The target was an Lrp/AsnC ligand binding domain-containing protein from Rhodobacterales.

Target sequence: MNTVFIQIRCKPGSTYAVADEIALRENYAELHSTSGDWDLLLKLYIPEGEDTGRFINDYILDIVGIERTHTILTFKAF

Starting minibinder sequence: SDRVLEAAKALYRQIRQRARETGDKASGAVLRQKLVRLHRATREGPEAVREGLAEVRRAVRSSRLLAEPRDREEALRHLDRIEREYDAANS

Computed backbone of the complex, before any changes:
């Protein structure tokens, strides 16, 4: 499993609905509300053998209420 | 409550997989939205859950995404499991 973090900005009024949908998905590790320009921080596990970019796009593109995302790739856990 | 969540995830997974297989993302999104609302209802109370279950059952029965009897029956079994696990946790 490979770990990425995704900062998510939601359409106005959509943050709880987005969080509720993510809670029903696989590979979700953690989800936090955050201050500032982003609404949520998602910790996501990428299955072995998956194309990271495509997996993230497939994960994000069909969730209604997401306005914008920023992906933070990781390389090593200490 | 973990059992309720796991039953809801099973139906969610089926809907997403069928949407991918058929390419019918719009029908998939409709069903997922109703299921997300039912999941939220499990934190609100039994009346909300009854309403949410009825809504998802109606959507499953009328969805072209789940037109094949095997798919429809599987989805309805997931909903029955959600109901049973909710009732068991809140009895």
């Amino acid at each position: 499993m490979n770990t990425v973090f995704i900062q998510i900005r939601c359409k106005p009024g959509s943050t709880y609905a987005v969080a509720d949908e993510i809670a029903l998905r696989e590979n979700y590790a953690e989800l936090h509300s955050t201050s500032g320009d982003w609404d949520l921080l998602l910790k996501l596990y990428i299955p072995e053998g998956e194309d990271t970019g495509r997996f993230i796009n497939d994960y994000i593109l069909d969730i209604v209420g997401i306005e914008r995302t920023h992906t933070i790739l990781t390389f090593k856990a200490f | 409550s973990d059992r309720v969540l796991e039953a809801a995830k099973a139906l969610y997974r089926q809907i997403r997989q069928r949407a991918r297989e058929t390419g019918d993302k719009a029908s998939g999104a409709v069903l997922r939205q109703k299921l997300v609302r039912l999941h939220r209802a499990t934190r609100e109370g039994p009346e909300a859950v009854r309403e949410g279950l009825a809504e998802v059952r109606r959507a499953v029965r009328s969805s072209r995404l789940l037109a094949e009897p095997r798919d429809r029956e599987e989805a309805l079994r997931h909903l029955d499991r959600i109901e049973r696990e909710y009732d068991a946790a809140n009895s």

All structures and effects on binding described here were computed predictions, not laboratory measurements.

The first design carried K9→Q + Y12→K in binder helix 1. K9 had rested against target L24, while Y12 had lain against target E21, L24 and R25 and hydrogen-bonded to E21 and R25. The modelled interaction became far weaker, and the starting sequence remained the incumbent. No reliable binding pose emerged, possibly because lysine lacked the ring's broad surface and brought a positive charge near target R25.

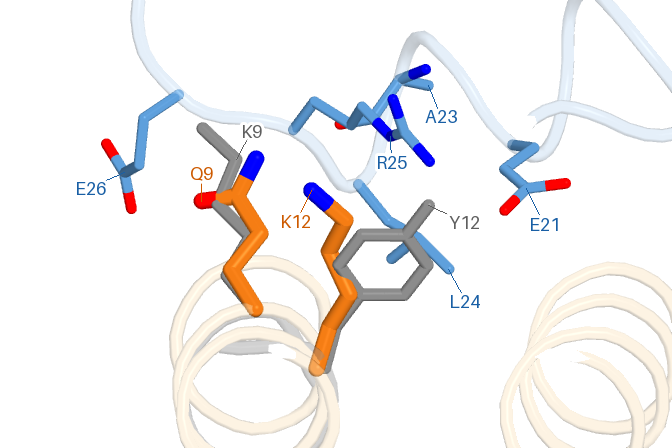
Binder Y12→K + K9→Q laid onto the incumbent's pose near target E21, L24, R25 and E26, with old side chains gray, new ones orange and target residues blue. These views use one predicted model apiece and draw its polar contacts as dashes; a bond that most other predictions lack is treated as absent in the text.

L5→W + R40→E altered two peripheral binder residues: L5 had grazed target A23 and L24, and R40, in helix 2, had grazed target D20. This design was predicted to bind worse. The tryptophan settled against target L24, but the glutamate sat near the likewise negative D20, and repulsion may have outweighed the added packing.

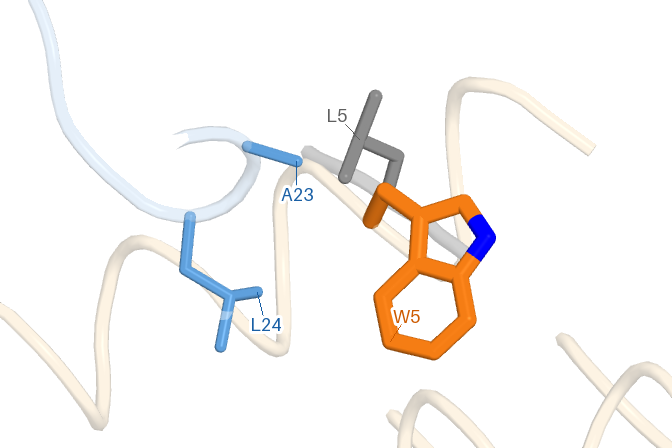
Binder L5→W beside target A23 and L24.

In R16→H + L35→Q + V36→A, the original arginine had lain along target R25 and formed a salt bridge with D62. Binder L35 had brushed target L24, and V36 had packed against target D20 and E21. Predicted binding was much worse. The binder could not be placed with confidence; loss of both a charge pair and nonpolar surface was a plausible cause.

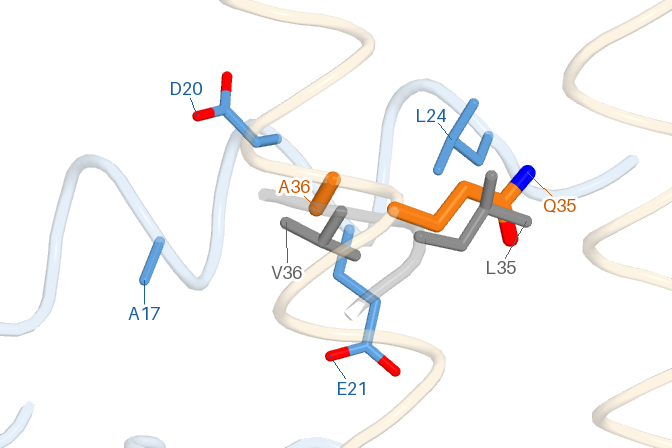
Binder V36→A + L35→Q with target A17, D20, E21 and L24.

K9→T + Q33→M replaced the binder side chains lying against target L24 and V64, respectively. The pair greatly weakened the modelled interaction and left no dependable pose. Threonine, short and branched, may have been a poor substitute for lysine's long aliphatic stem, although the methionine could also have contributed.

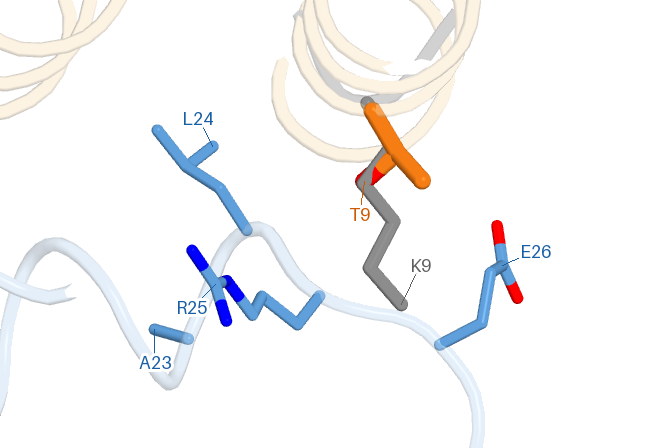
Binder K9→T overlaid on the incumbent's pose, near target A23, L24, R25 and E26.

L5→F + K9→T + Q33→H changed the same two binder positions along with L5, at the fringe of target A23 and L24. Binding was again predicted to be far worse, with no trustworthy arrangement of the chains. The shared threonine was a suspect, but both designs had also removed binder Q33.

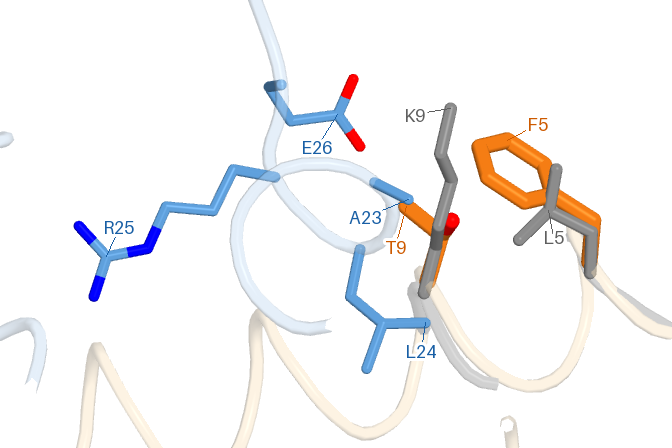
Binder K9→T + L5→F superimposed on the incumbent's pose beside target A23, L24, R25 and E26.

Y12→A + R40→K replaced the binder ring spanning target E21, L24 and R25, and the arginine that skimmed target D20. A much weaker modelled interaction resulted, without a credible pose. Because lysine preserved the charge at position 40, removal of the tyrosine's packing and hydrogen bonds seemed the likelier cause.

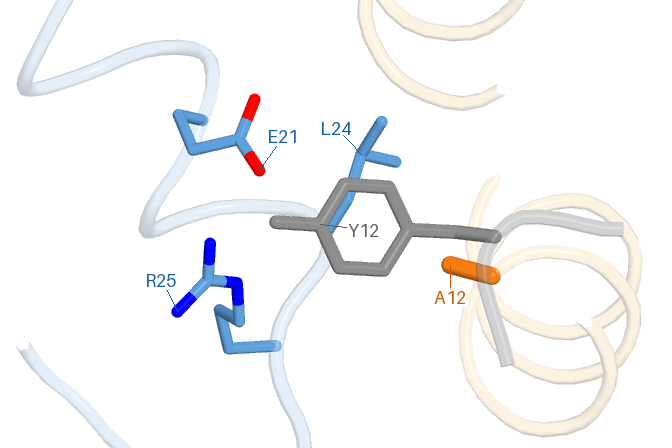
Binder Y12→A facing target E21, L24 and R25.

Y12→L + K25→R paired another replacement of that tyrosine with one at binder K25, which had made no lasting target contact. The design was predicted to bind far worse. Its placement was too uncertain to show new contacts, but the result suggested that hydrophobic bulk alone did not reproduce a flat ring bearing a hydroxyl.

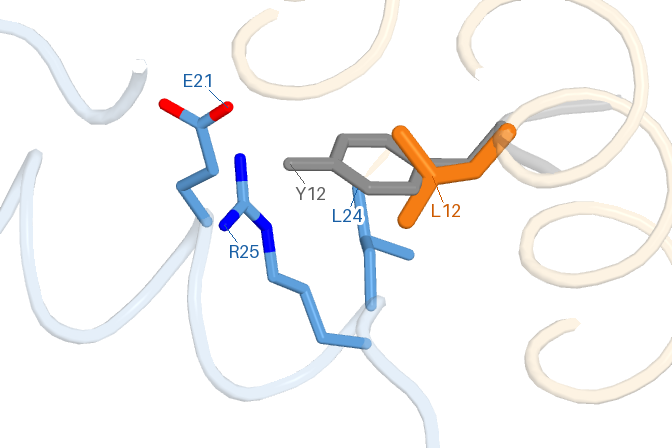
Binder Y12→L laid onto the incumbent's pose, with target E21, L24 and R25.

L35→N + R40→L involved binder residues that had made only glancing contact with target L24 and D20, respectively. The modelled interaction weakened sharply, and no convincing pose remained. Those faint contacts did not explain so large an effect, though asparagine, a poor helix former, might have unsettled helix 2.

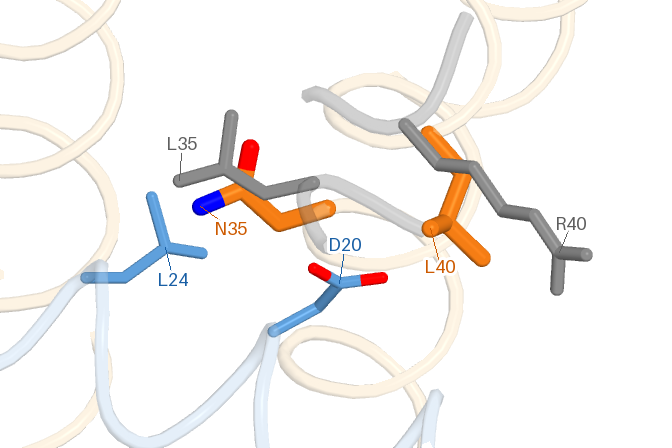
Binder R40→L + L35→N next to target D20 and L24.

Y12→F + L35→Y + V36→E changed the binder's hydrogen-bonding partner for target E21 and R25, its leucine at the edge of target L24, and its valine against target D20 and E21. Far worse binding was predicted, and the complex had no well-defined geometry. Placing glutamate against two acidic residues was probably unfavorable, although the lost hydroxyl and the bulkier residue 35 could also have mattered.

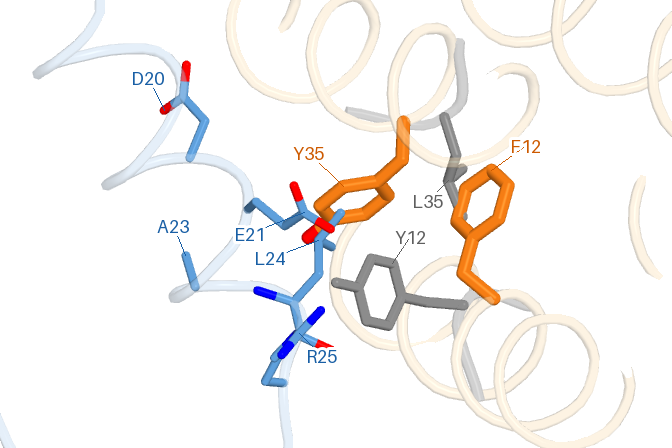
Binder Y12→F + L35→Y overlaid on the incumbent's pose near target D20, E21, L24 and R25.

Before A8→F + R16→V + Q33→Y, binder A8 had just reached target L24, R16 had engaged target R25 and D62, and Q33 had leaned on target V64. The replacements weakened the modelled interaction. Phenylalanine packed against target L24, but neither valine nor tyrosine held a steady contact. Losing the D62 salt bridge and the neighboring packing probably cost more than the phenylalanine supplied.

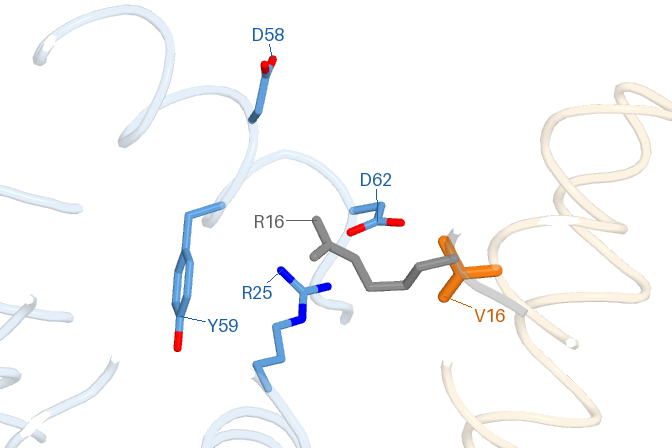
Binder R16→V with target R25, D58, Y59 and D62.

Q33→R + R40→A exchanged the binder glutamine against target V64 and the arginine loosely touching target D20. Predicted binding was essentially unchanged, and the incumbent was retained. The new residues only brushed those same partners, which suggested that neither original side chain was indispensable.

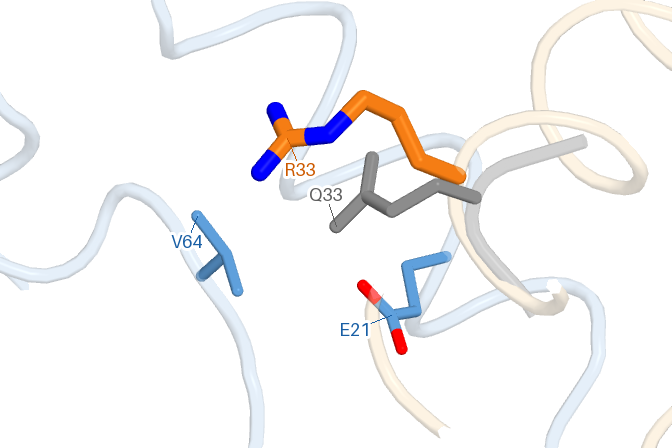
Binder Q33→R near target E21 and V64.

R16→Y + V36→A + R43→W replaced the binder arginines salt-bridged to target D62 and D20, respectively, and the valine against target D20 and E21. This combination was predicted to bind worse. The tyrosine only skimmed target R25, D58 and D62, the alanine retained D20 alone, and the tryptophan found no stable partner. Binder L35 now packed against target L24, and binder R40 lay against target D20 and formed a salt bridge with it, apparently without making up for the losses.

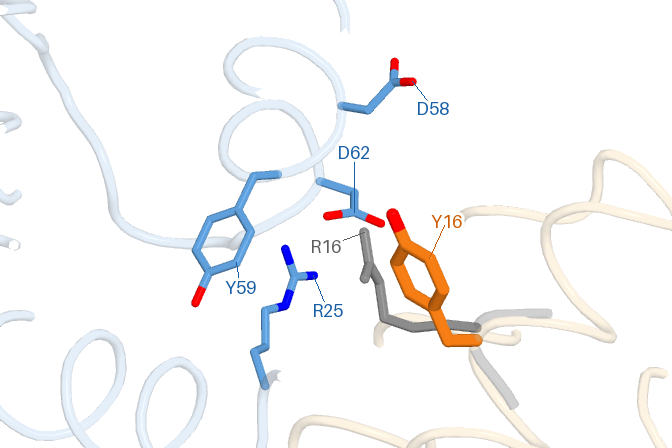
Binder R16→Y beside target R25, D58, Y59 and D62.

K9→A + Y12→F shortened the binder lysine on target L24 and removed the hydroxyl from the tyrosine bonded to target E21 and R25. The modelled interaction grew weaker. Phenylalanine kept the packing against target E21, L24 and R25 but made no hydrogen bonds, and alanine scarcely reached L24. Either loss could have accounted for the decline.

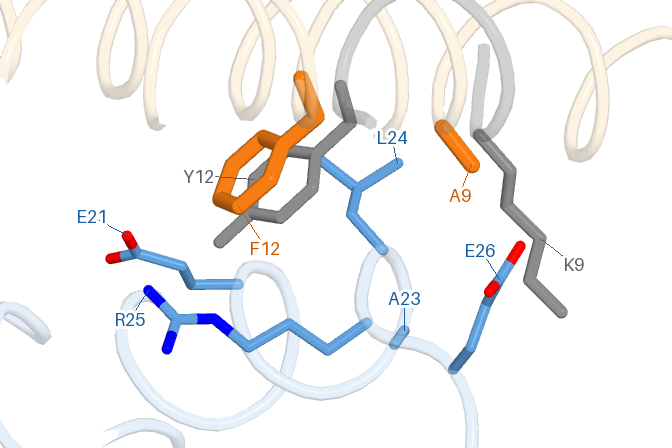
Binder Y12→F + K9→A opposite target E21, L24, R25 and E26.

In K25→Q + L35→M, the binder lysine had lacked a persistent target partner, and the leucine had lightly touched target L24. The design was predicted to bind better and became the incumbent. Glutamine and methionine merely grazed target D62 and L24, respectively. Elsewhere, binder K9 gained a salt bridge to target E26, and binder V36 and H39 gained packing against target A17 and D20, respectively. The benefit may therefore have come from a subtle reseating of the helices, which could not be assigned to either replacement alone.

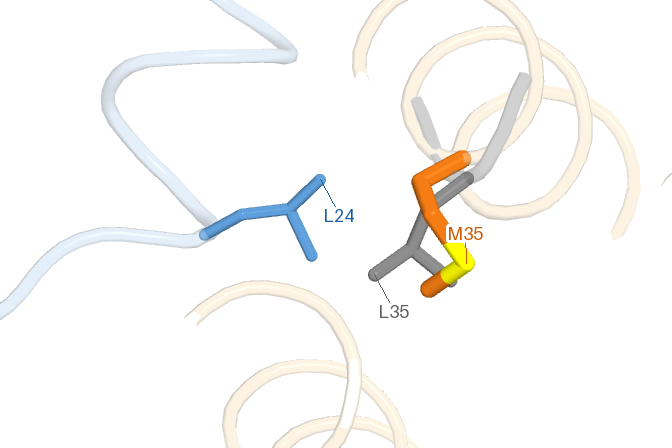
Binder L35→M alongside target L24.

L5→Y + Y12→D + V36→A was applied to the new incumbent. There, binder L5 had brushed target A23 and L24, Y12 had held target E21, L24 and R25, and V36 had met target A17, D20 and E21. The modelled interaction was far weaker, with no reliable pose. Aspartate probably sacrificed the ring's packing while repelling target E21, and alanine may have thinned the interface further.

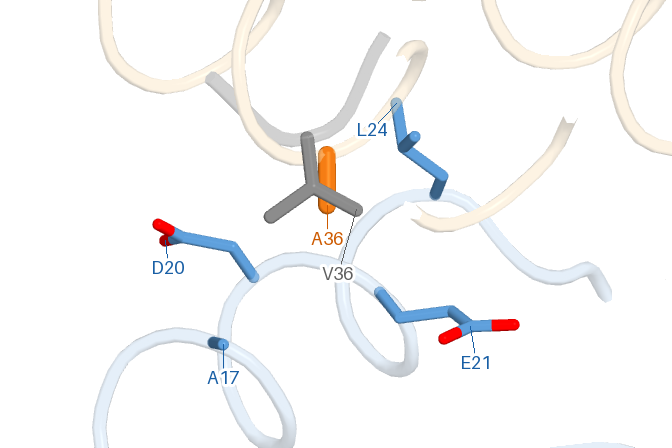
Binder V36→A with target A17, D20, E21 and L24.

Y12→V + H39→V + R43→Y replaced the same binder tyrosine, the histidine against target D20 and L24, and the arginine paired with target D20. Predicted binding worsened. Both valines packed against target L24 only, and the new tyrosine made no consistent contact. Binder R40 formed a salt bridge with target D20 and binder R32 packed against target E21, but the binder's K9 lost its bridge to target E26 and its V36 lost target A17 and E21. The smaller side chains seemingly covered too little of the target helix.

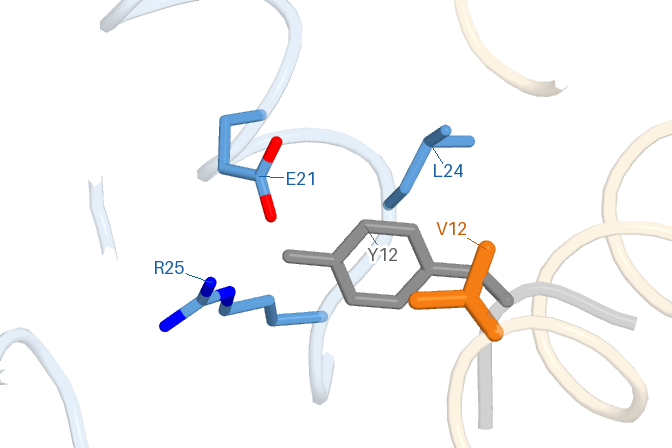
Binder Y12→V near target E21, L24 and R25.

L5→V + K9→S shortened the binder leucine bordering target A23 and L24, and the lysine that had packed against target L24 and paired with E26. The result was a weaker modelled interaction. Valine kept the marginal contacts, serine hydrogen-bonded to the target L24 backbone, and binder H39 traded packing against target D20 for a hydrogen bond to its backbone. These bonds apparently did not compensate for lysine's reach and charge.

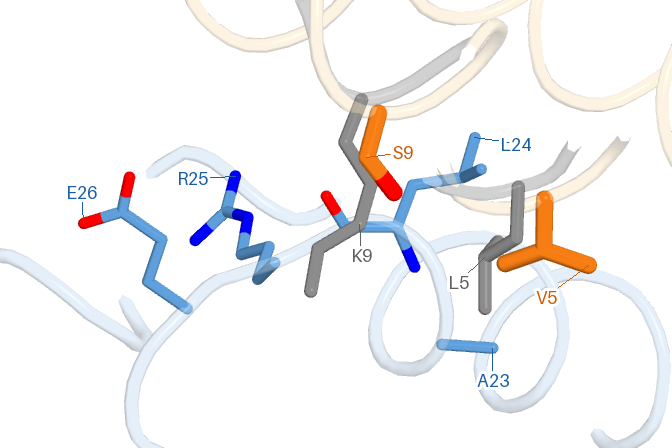
Binder K9→S + L5→V beside target A23, L24, R25 and E26.

In A8→I + H39→Y + R40→Q, binder A8 and R40 had only skimmed target L24 and D20, respectively, while H39 had rested against both. The modelled interaction became stronger, making this design the incumbent. Isoleucine packed against target L24, tyrosine covered target D20, A23 and L24, and glutamine hydrogen-bonded to D20. Binder K9 lost its bridge to target E26, and binder V36 lost target A17 and D20. Fuller enclosure of L24 and the new hydrogen bond plausibly outweighed those losses, though no replacement was tested alone.

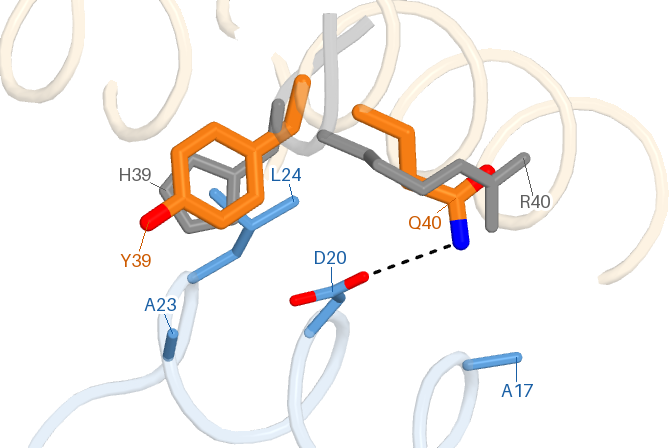
Binder H39→Y + R40→Q with target A17, D20, A23 and L24.

That design was the best overall. It carried A8→I + K25→Q + L35→M + H39→Y + R40→Q, had a confidently modelled interface, and was predicted to bind far better than the starting minibinder.

Final minibinder sequence: SDRVLEAIKALYRQIRQRARETGDQASGAVLRQKMVRLYQATREGPEAVREGLAEVRRAVRSSRLLAEPRDREEALRHLDRIEREYDAANS

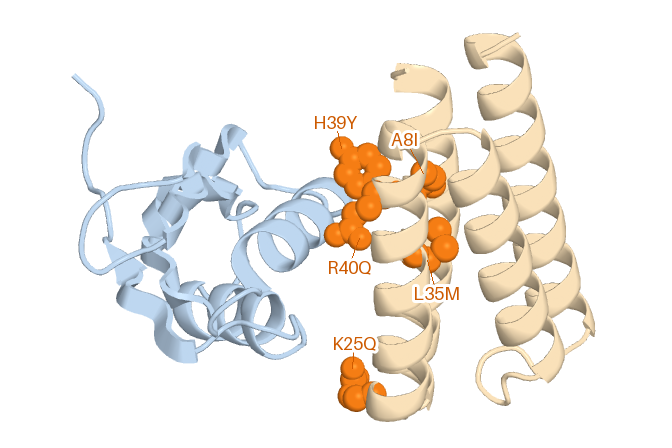
The whole final complex, with the target pale blue, the binder pale orange and side chains differing from the start shown as orange spheres.

Taken together, the predictions favored nonpolar packing around target L24, bordered by partners for the target's acidic residues. Since replacements always came in groups, preferences at single positions remained inferences. In the best binder, L24 was surrounded by an aliphatic residue at position 8, the long stem of K9, and tyrosines at 12 and 39, with Y12 also hydrogen-bonding to target E21 and R25. Binder arginines 13, 16, 32 and 43 formed salt bridges with target E26, D62, E21 and D20, respectively, even though binder R16 and R32 lay near the positive target R25. Binder V36 supplied compact packing against target E21, and glutamines 33 and 40 hydrogen-bonded to target E21 and D20. A flexible nonpolar methionine at binder position 35 was favored in combination with glutamine at 25.

The predictions disfavored every design that replaced binder L5, K9, Y12, R16, V36 or R43. They also argued against acidic side chains at binder positions 12, 36 and 40, facing target D20 or E21, and against amides or tyrosine at 35. Added bulk around target L24 was favored only when the arginine salt bridges were kept and no negative charge was set beside D20.